# Side-chain replacements in a nanobody against a DUF1871 domain-containing protein

The target was a DUF1871 domain-containing protein from Bacillaceae.

Target sequence: MDKTVKLNIELGGILREWDPFAVGSDFYDTESADAIYAVHQLDDADQLAARIKEIYEFSFDAELSFENCRPIAVRLLQVKHHSACEL

Starting nanobody, numbered sequentially along the chain: QVQLQESGGGSVQAGGSLTLSCAASGYTSSIRAYGWFRQAPGKENEGVAAIFTRNGRTTYADSVKGRFTISRDNAKDTVYLRMNSLKPEDTAIYYCASADIGKSPGALFQYWGQGTQVTVSS

All structures here were predicted, and every binding outcome was computed from them rather than measured.

## Round 1: Phe52Glu

Phe52, in the nanobody's CDR2, had no assignable contacts because the starting design could not be placed reliably on the target. With glutamate there, the nanobody was predicted to bind more weakly. Its placement remained uncertain, so no contact explained the loss, and the replacement was dropped.

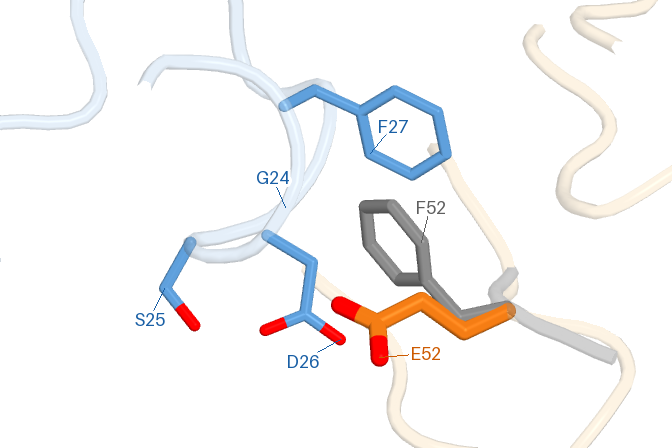
Phe52Glu, with the old binder laid onto the new pose, showing the old side chain in gray, the new one in orange and target Gly24, Ser25, Asp26 and Phe27 in blue. Only one of the repeated predictions is pictured each time, with dashes for its possible hydrogen bonds; the text counts only contacts that most of the models share.

## Round 2: Ser104Pro

Proline replaced Ser104, a CDR3 residue with no known partner. Predicted binding stayed about the same. Proline restricts a loop's backbone, but alone it produced no well-defined complex, and the parent sequence stood.

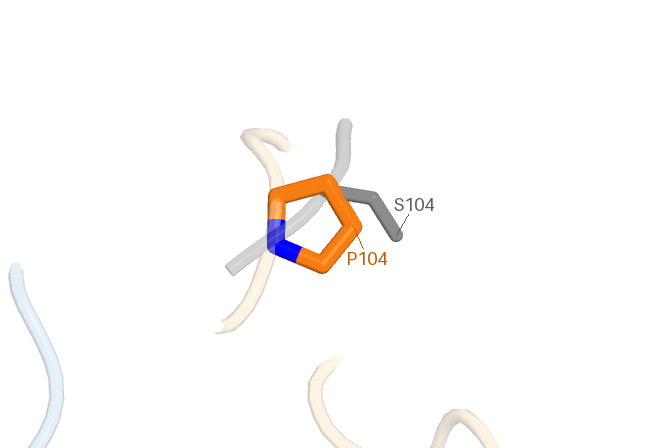
Ser104Pro, with no target residue near enough to be drawn.

## Round 3: Lys103Gln

Neighboring Lys103, also without assignable contacts, became glutamine. This variant was predicted to bind about as tightly as the parent sequence. Removing the positive charge left the binding mode unresolved, and lysine stayed.

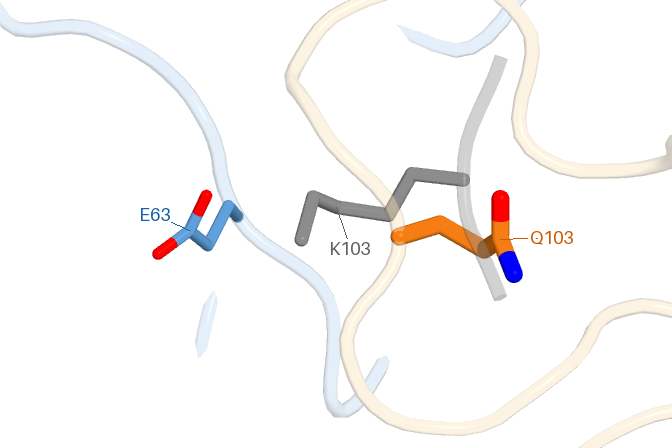
Lys103Gln, shown with target Glu63.

## Round 4: Arg57Met

In CDR2, Arg57, whose partners were unknown, gave way to methionine. Weaker binding was predicted, and arginine was retained. The modelled complex was too uncertain to show why.

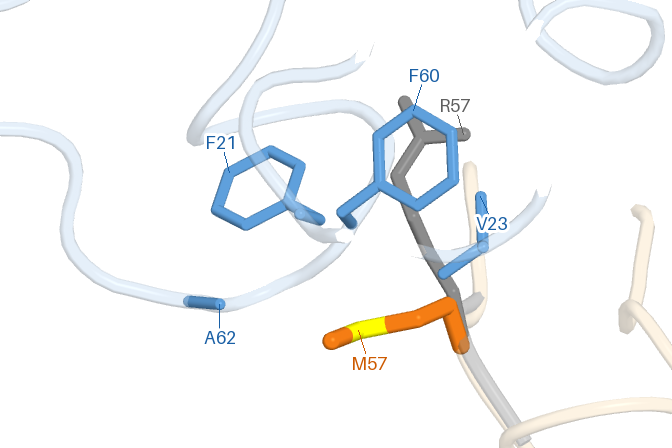
Arg57Met near target Phe21, Val23, Phe60 and Ala62, with the old binder laid onto the new pose.

## Round 5: Ala107Asp

Ala107 in CDR3 had no established contact before it became aspartate. The prediction was essentially unchanged. The added negative charge brought no dependable placement and was not carried forward.

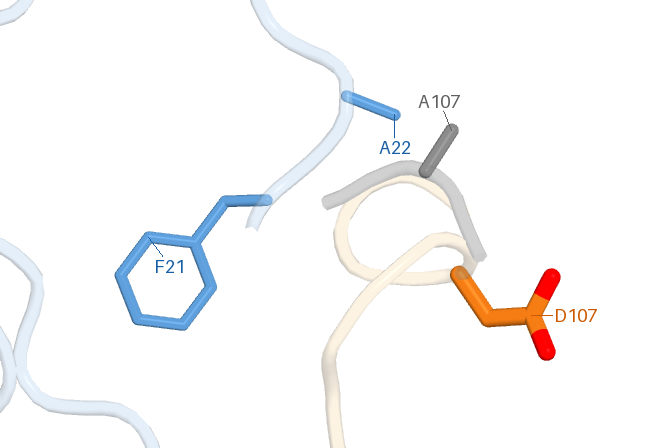
Ala107Asp, shown with target Phe21 and Ala22.

## Round 6: Phe52Leu and Arg54Leu

Leucine replaced both Phe52 and Arg54 in CDR2, neither of which had a defined partner. The pair was predicted to bind more weakly and was discarded. There was no trustworthy structure to explain this, and the two effects could not be separated.

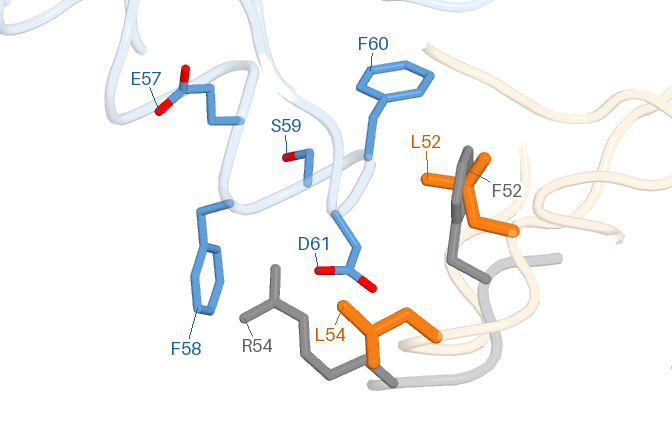
Phe52Leu and Arg54Leu beside the target stretch from Glu57 to Asp61.

## Round 7: Phe52Ile, Asn55Arg, Gly102Arg and Ser104Pro

This round changed Phe52 and Asn55 in CDR2 along with Gly102 and Ser104 in CDR3, all without assignable contacts. The variant was predicted to bind far more tightly and became the parent sequence.

The nanobody now had a well-defined position. Ile52 packed against target Phe60, while Arg55 lay against target Phe58 and hydrogen-bonded to its backbone. Arg102 and Pro104 made no consistent target contact. The fit of CDR2 against these aromatic residues was a plausible source of the gain, although no single replacement could be credited.

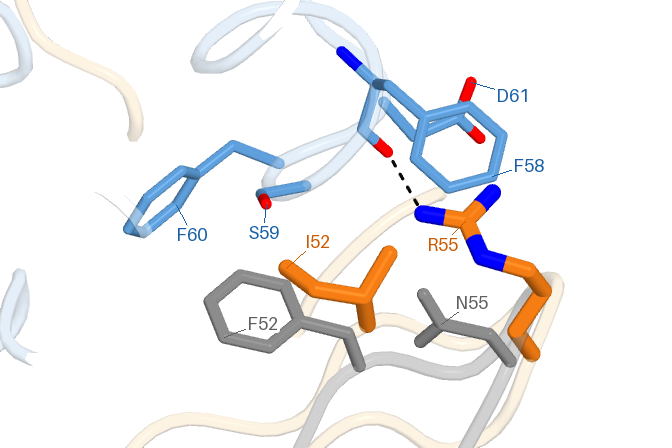
Phe52Ile and Asn55Arg with target Phe58, Ser59, Phe60 and Asp61.

## Round 8: Ala50Leu, Arg54Trp, Arg55Lys and Leu108Gly

In CDR2, Ala50 had rested on target Phe27, Arg54 had formed a salt bridge with target Asp61, and Arg55 had held target Phe58. Leu108 in CDR3 had packed against target Phe21 and Val23, with a backbone hydrogen bond to Phe21. Replacing all four gave a nanobody predicted to bind far more weakly, and it was rejected.

It could no longer be placed reliably. Crowding at position 50, loss of the salt bridge and removal of the leucine side chain were all possible causes.

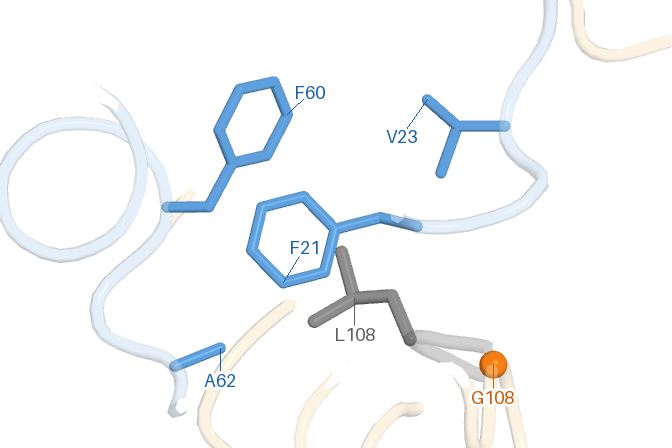
Leu108Gly near target Phe21, Val23, Phe60 and Ala62, with the variant laid onto the earlier design's pose.

## Round 9: Thr59Ala

Thr59 in CDR2 had touched target Phe27 and hydrogen-bonded to its backbone. The alanine variant was predicted to bind more tightly and was carried forward. Ala59 kept the packing without the hydrogen bond. A smaller side chain may have let the aromatic ring settle better, and an interfacial hydrogen bond often gains little over one made with water.

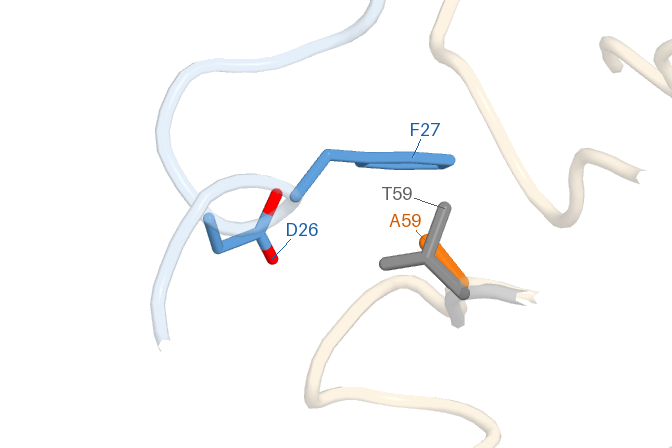
Thr59Ala beside target Asp26 and Phe27.

## Round 10: Arg57Tyr

Tyrosine replaced Arg57, which had formed a salt bridge with target Glu31 and leaned on target Ser59. Tighter binding was predicted, so Tyr57 joined the parent sequence. It hydrogen-bonded to Glu31, kept the Ser59 contact and also reached target Phe60. Tyrosine probably suited this mixed surface by offering a hydroxyl to the acid and a ring to the hydrophobic patch.

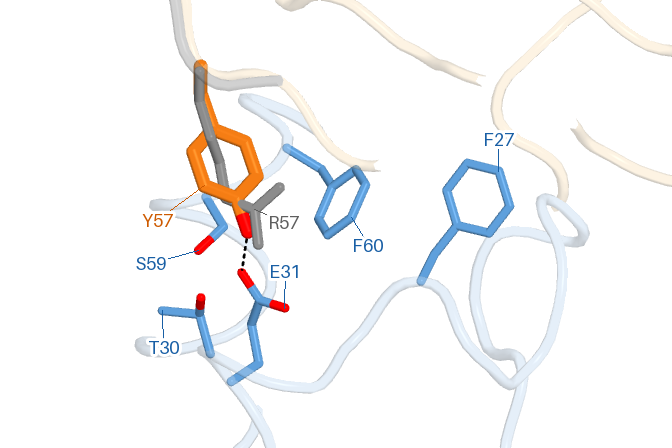
Arg57Tyr among target Phe27, Thr30, Glu31, Ser59 and Phe60.

## Round 11: Thr53Leu and Pro105Glu

Thr53 in CDR2 had made no persistent target contact, while Pro105 in CDR3 had rested against target Glu63. With both replaced, the nanobody was predicted to bind more tightly, and both changes were kept.

Leu53 likewise found no steady partner. Glu105 packed against Glu63 despite their like charges, and binder Pro104 now touched Glu63 and formed a backbone-to-backbone hydrogen bond with it. Removing Pro105 may have freed the loop to make that bond, though an indirect contribution from Leu53 could not be excluded.

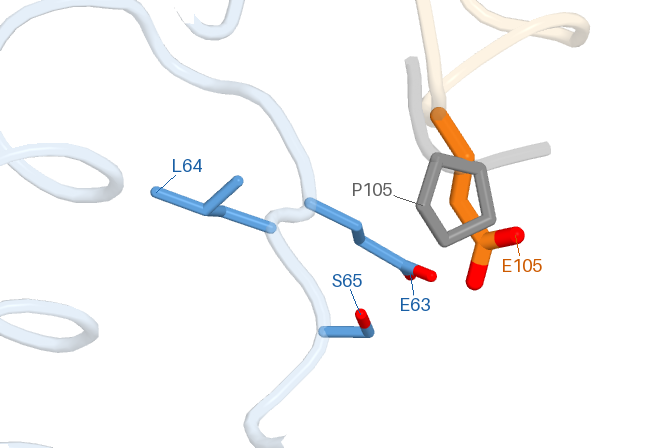
Pro105Glu with target Glu63, Leu64 and Ser65.

## Round 12: Leu108Phe

Leu108, which packed against target Val23 and shared a backbone hydrogen bond with target Phe21, became phenylalanine. The result was predicted to bind far more weakly, so leucine stayed. Phe108 touched target Phe21, Phe60 and Ala62, but the hydrogen bond and Val23 contact were gone. The charge of binder Glu105 also no longer sat near target Glu63, suggesting that the larger ring had displaced CDR3.

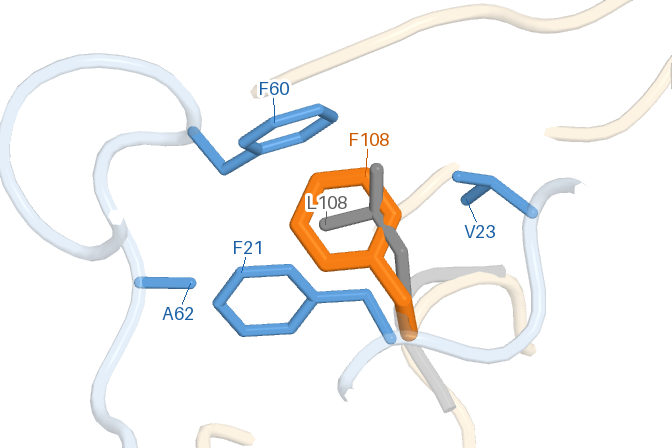
Leu108Phe among target Phe21, Val23, Phe60 and Ala62.

## Round 13: Arg55Met

Arg55 had lain against target Phe58 and hydrogen-bonded to its backbone. Methionine left predicted binding about where it was and was not adopted. Met55 lost the hydrogen bond but packed against target Phe58 and Ser59, so the added packing may have offset the loss.

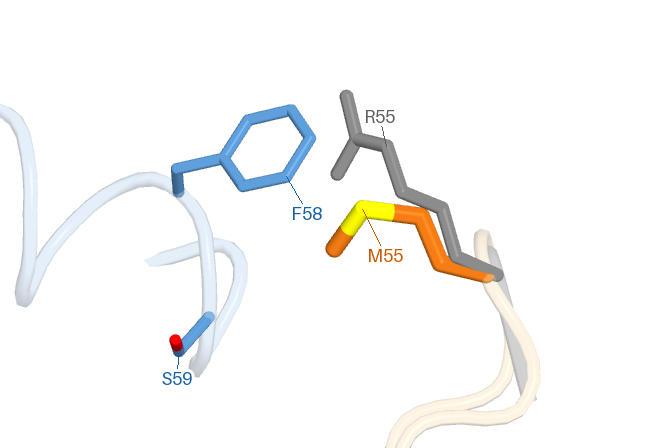
Arg55Met beside target Phe58 and Ser59.

## Round 14: Ala50Gly

Glycine removed the methyl group of Ala50, which had sat against target Phe27. Far weaker binding was predicted, and alanine was retained. Gly50 only grazed Phe27, and framework Lys65 was no longer close to target Arg16. The methyl probably filled a small space beside the ring, and glycine may also have loosened the local backbone.

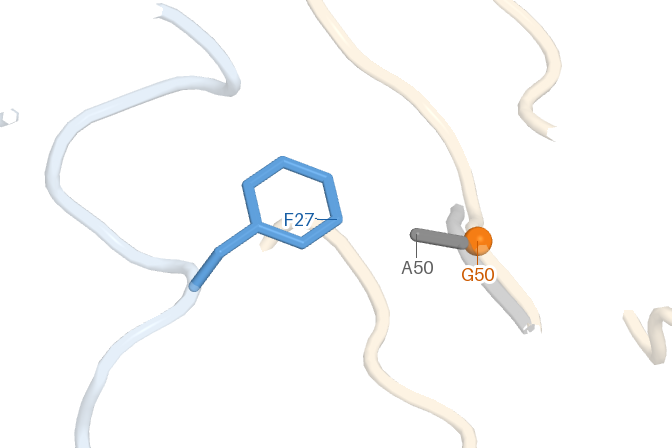
Ala50Gly beside target Phe27.

## Round 15: Arg32Gly, Glu105Tyr, Gly106Phe and Phe109Ile

Arg32 in CDR1 had hydrogen-bonded to the backbone of target Asp61. In CDR3, Glu105 had contacted target Glu63, Gly106 had brushed target Pro20, Phe21 and Glu63, and Phe109 had covered target Val23. The combined variant was predicted to bind far more weakly and was dropped.

No reliable binding mode remained. Lost contacts or added bulk in CDR3 could have been responsible, but the round did not distinguish them.

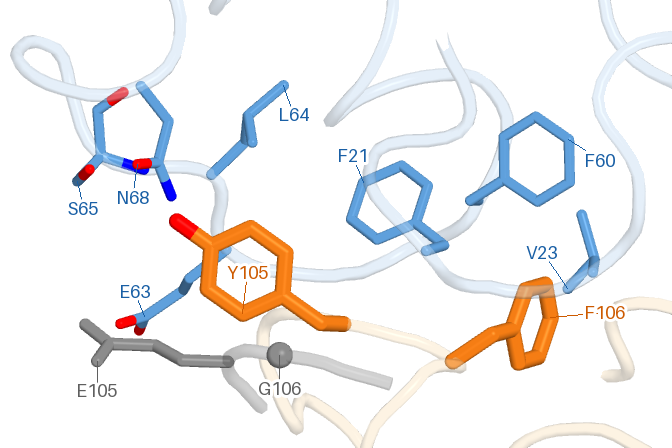
Glu105Tyr and Gly106Phe near target Phe21, Val23, Phe60 and Glu63, with the variant laid onto the earlier design's pose.

## Round 16: Ile52Met and Pro104Arg

Ile52 had packed against target Phe60, and Pro104 had touched target Glu63 and paired with its backbone. With methionine and arginine in their places, the nanobody was predicted to bind about as tightly as before, and the parent sequence stood.

Both new residues preserved those contacts. Arg104 added a salt bridge to target Asp61 and a hydrogen bond to its backbone, while binder Lys65 moved away from target Arg16. Either the added polar contacts were worth little, or the two replacements offset each other.

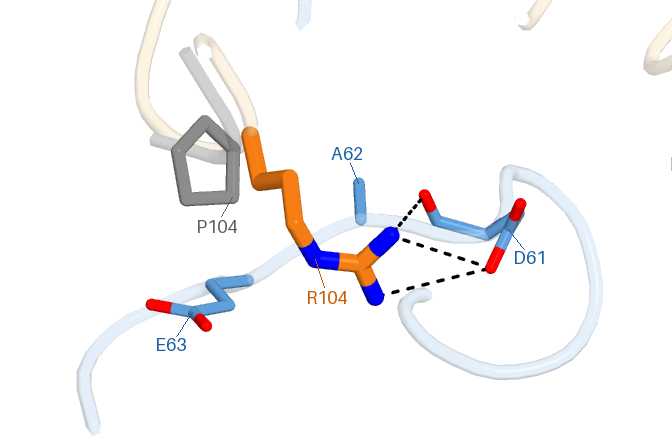
Pro104Arg with target Asp61, Ala62 and Glu63.

## Round 17: Ala59Thr, Pro104Ala, Glu105Pro and Ala107Ser

Before these four replacements, Ala59 had contacted target Phe27, Pro104 and Glu105 had engaged target Glu63, and Ala107 had skimmed target Phe21 and Ala22. The variant was predicted to bind more weakly and was set aside.

Thr59 regained its hydrogen bond and touched target Phe27 and Phe60, but binder Ala50 lost its Phe27 packing. Ala104 and Pro105 made no lasting contact, and Ser107 behaved much like alanine. The loss was consistent with undoing changes from rounds 9 and 11, although it isolated neither.

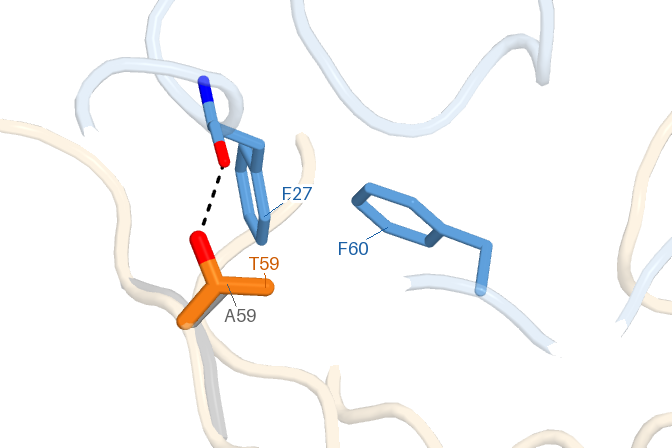
Ala59Thr with target Phe27 and Phe60.

## Round 18: Arg54Lys, Arg55Tyr, Ala59Met and Gly106Val

Arg54, Arg55 and Ala59 had engaged target Asp61, Phe58 and Phe27 respectively, while Gly106 had made only glancing contacts. Together, their replacements were predicted to make binding far weaker, and none was kept.

Lys54 touched Asp61 without the salt bridge, Tyr55 preserved the Phe58 interactions, and Val106 remained peripheral. Met59 reached target Phe27 and Phe60, but binder Ala50 and Tyr57 lost their respective packing on those rings, although Leu108 gained contact with target Phe21. Methionine may have crowded out its neighbors, and the missing salt bridge may have added to the cost.

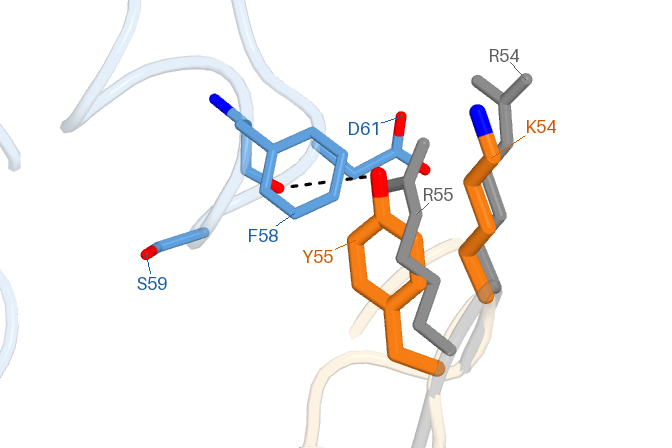
Arg55Tyr and Arg54Lys with target Phe58, Ser59 and Asp61.

## Round 19: Ile52Leu

Ile52, which sat against target Phe60, was exchanged for its isomer leucine. This nanobody was predicted to bind more weakly, so isoleucine stayed. Leu52 still packed against Phe60, so the contacts did not explain the difference, though the altered branching may have fitted less snugly.

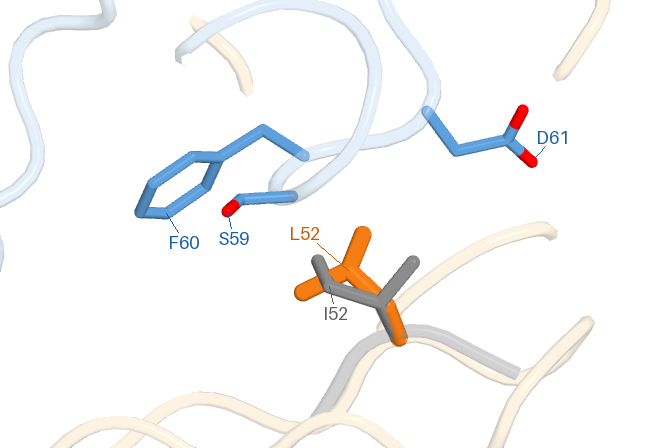
Ile52Leu beside target Ser59, Phe60 and Asp61.

## What the predictions favored for this target

The best design emerged in round 11 and was predicted to bind far more tightly than the start, with a well-defined interface. It carried Phe52Ile, Thr53Leu, Asn55Arg, Arg57Tyr, Thr59Ala, Gly102Arg, Ser104Pro and Pro105Glu.

Final sequence: QVQLQESGGGSVQAGGSLTLSCAASGYTSSIRAYGWFRQAPGKENEGVAAIILRRGYTAYADSVKGRFTISRDNAKDTVYLRMNSLKPEDTAIYYCASADIRKPEGALFQYWGQGTQVTVSS

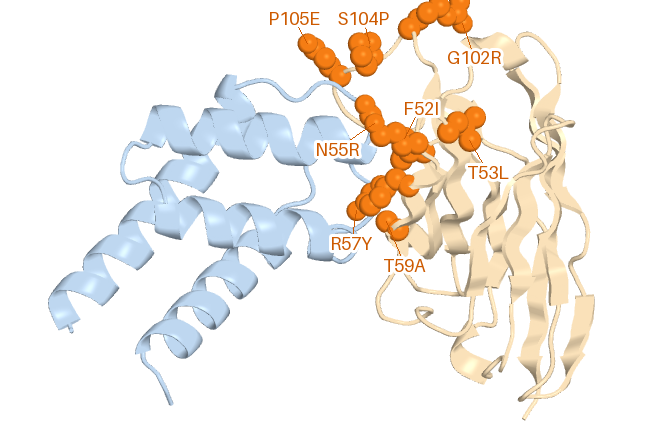
The whole final complex, with the target in pale blue, the binder in pale orange and side chains that differ from the start as orange spheres.

The predictions favored closely fitted side chains on the target's hydrophobic residues. Single replacements gave the clearest evidence: alanine at binder positions 50 and 59 against target Phe27, isoleucine at 52 against target Phe60, tyrosine at 57 spanning target Glu31 and Phe60, and leucine at 108 against target Val23, with its backbone bonded to target Phe21. Binder Phe109 also covered Val23 but was never changed alone.

Polar contacts accompanied this packing. Binder Arg32 and Arg54 held target Asp61, and the backbone at position 104 paired with target Glu63 in designs with glutamate rather than proline at 105, though the evidence came from combined replacements. Position 55 accepted either arginine or methionine against target Phe58. Framework Asp62 and Lys65 formed salt bridges with target Arg16 and Asp29 respectively, but also lay near like charges and were never varied.

The predictions argued against glycine at binder position 50, leucine at 52, threonine or possibly anything larger at 59, and phenylalanine at 108. On this target, they favored preserving the existing packing and backbone hydrogen bonds over adding bulk that reached new residues at their expense.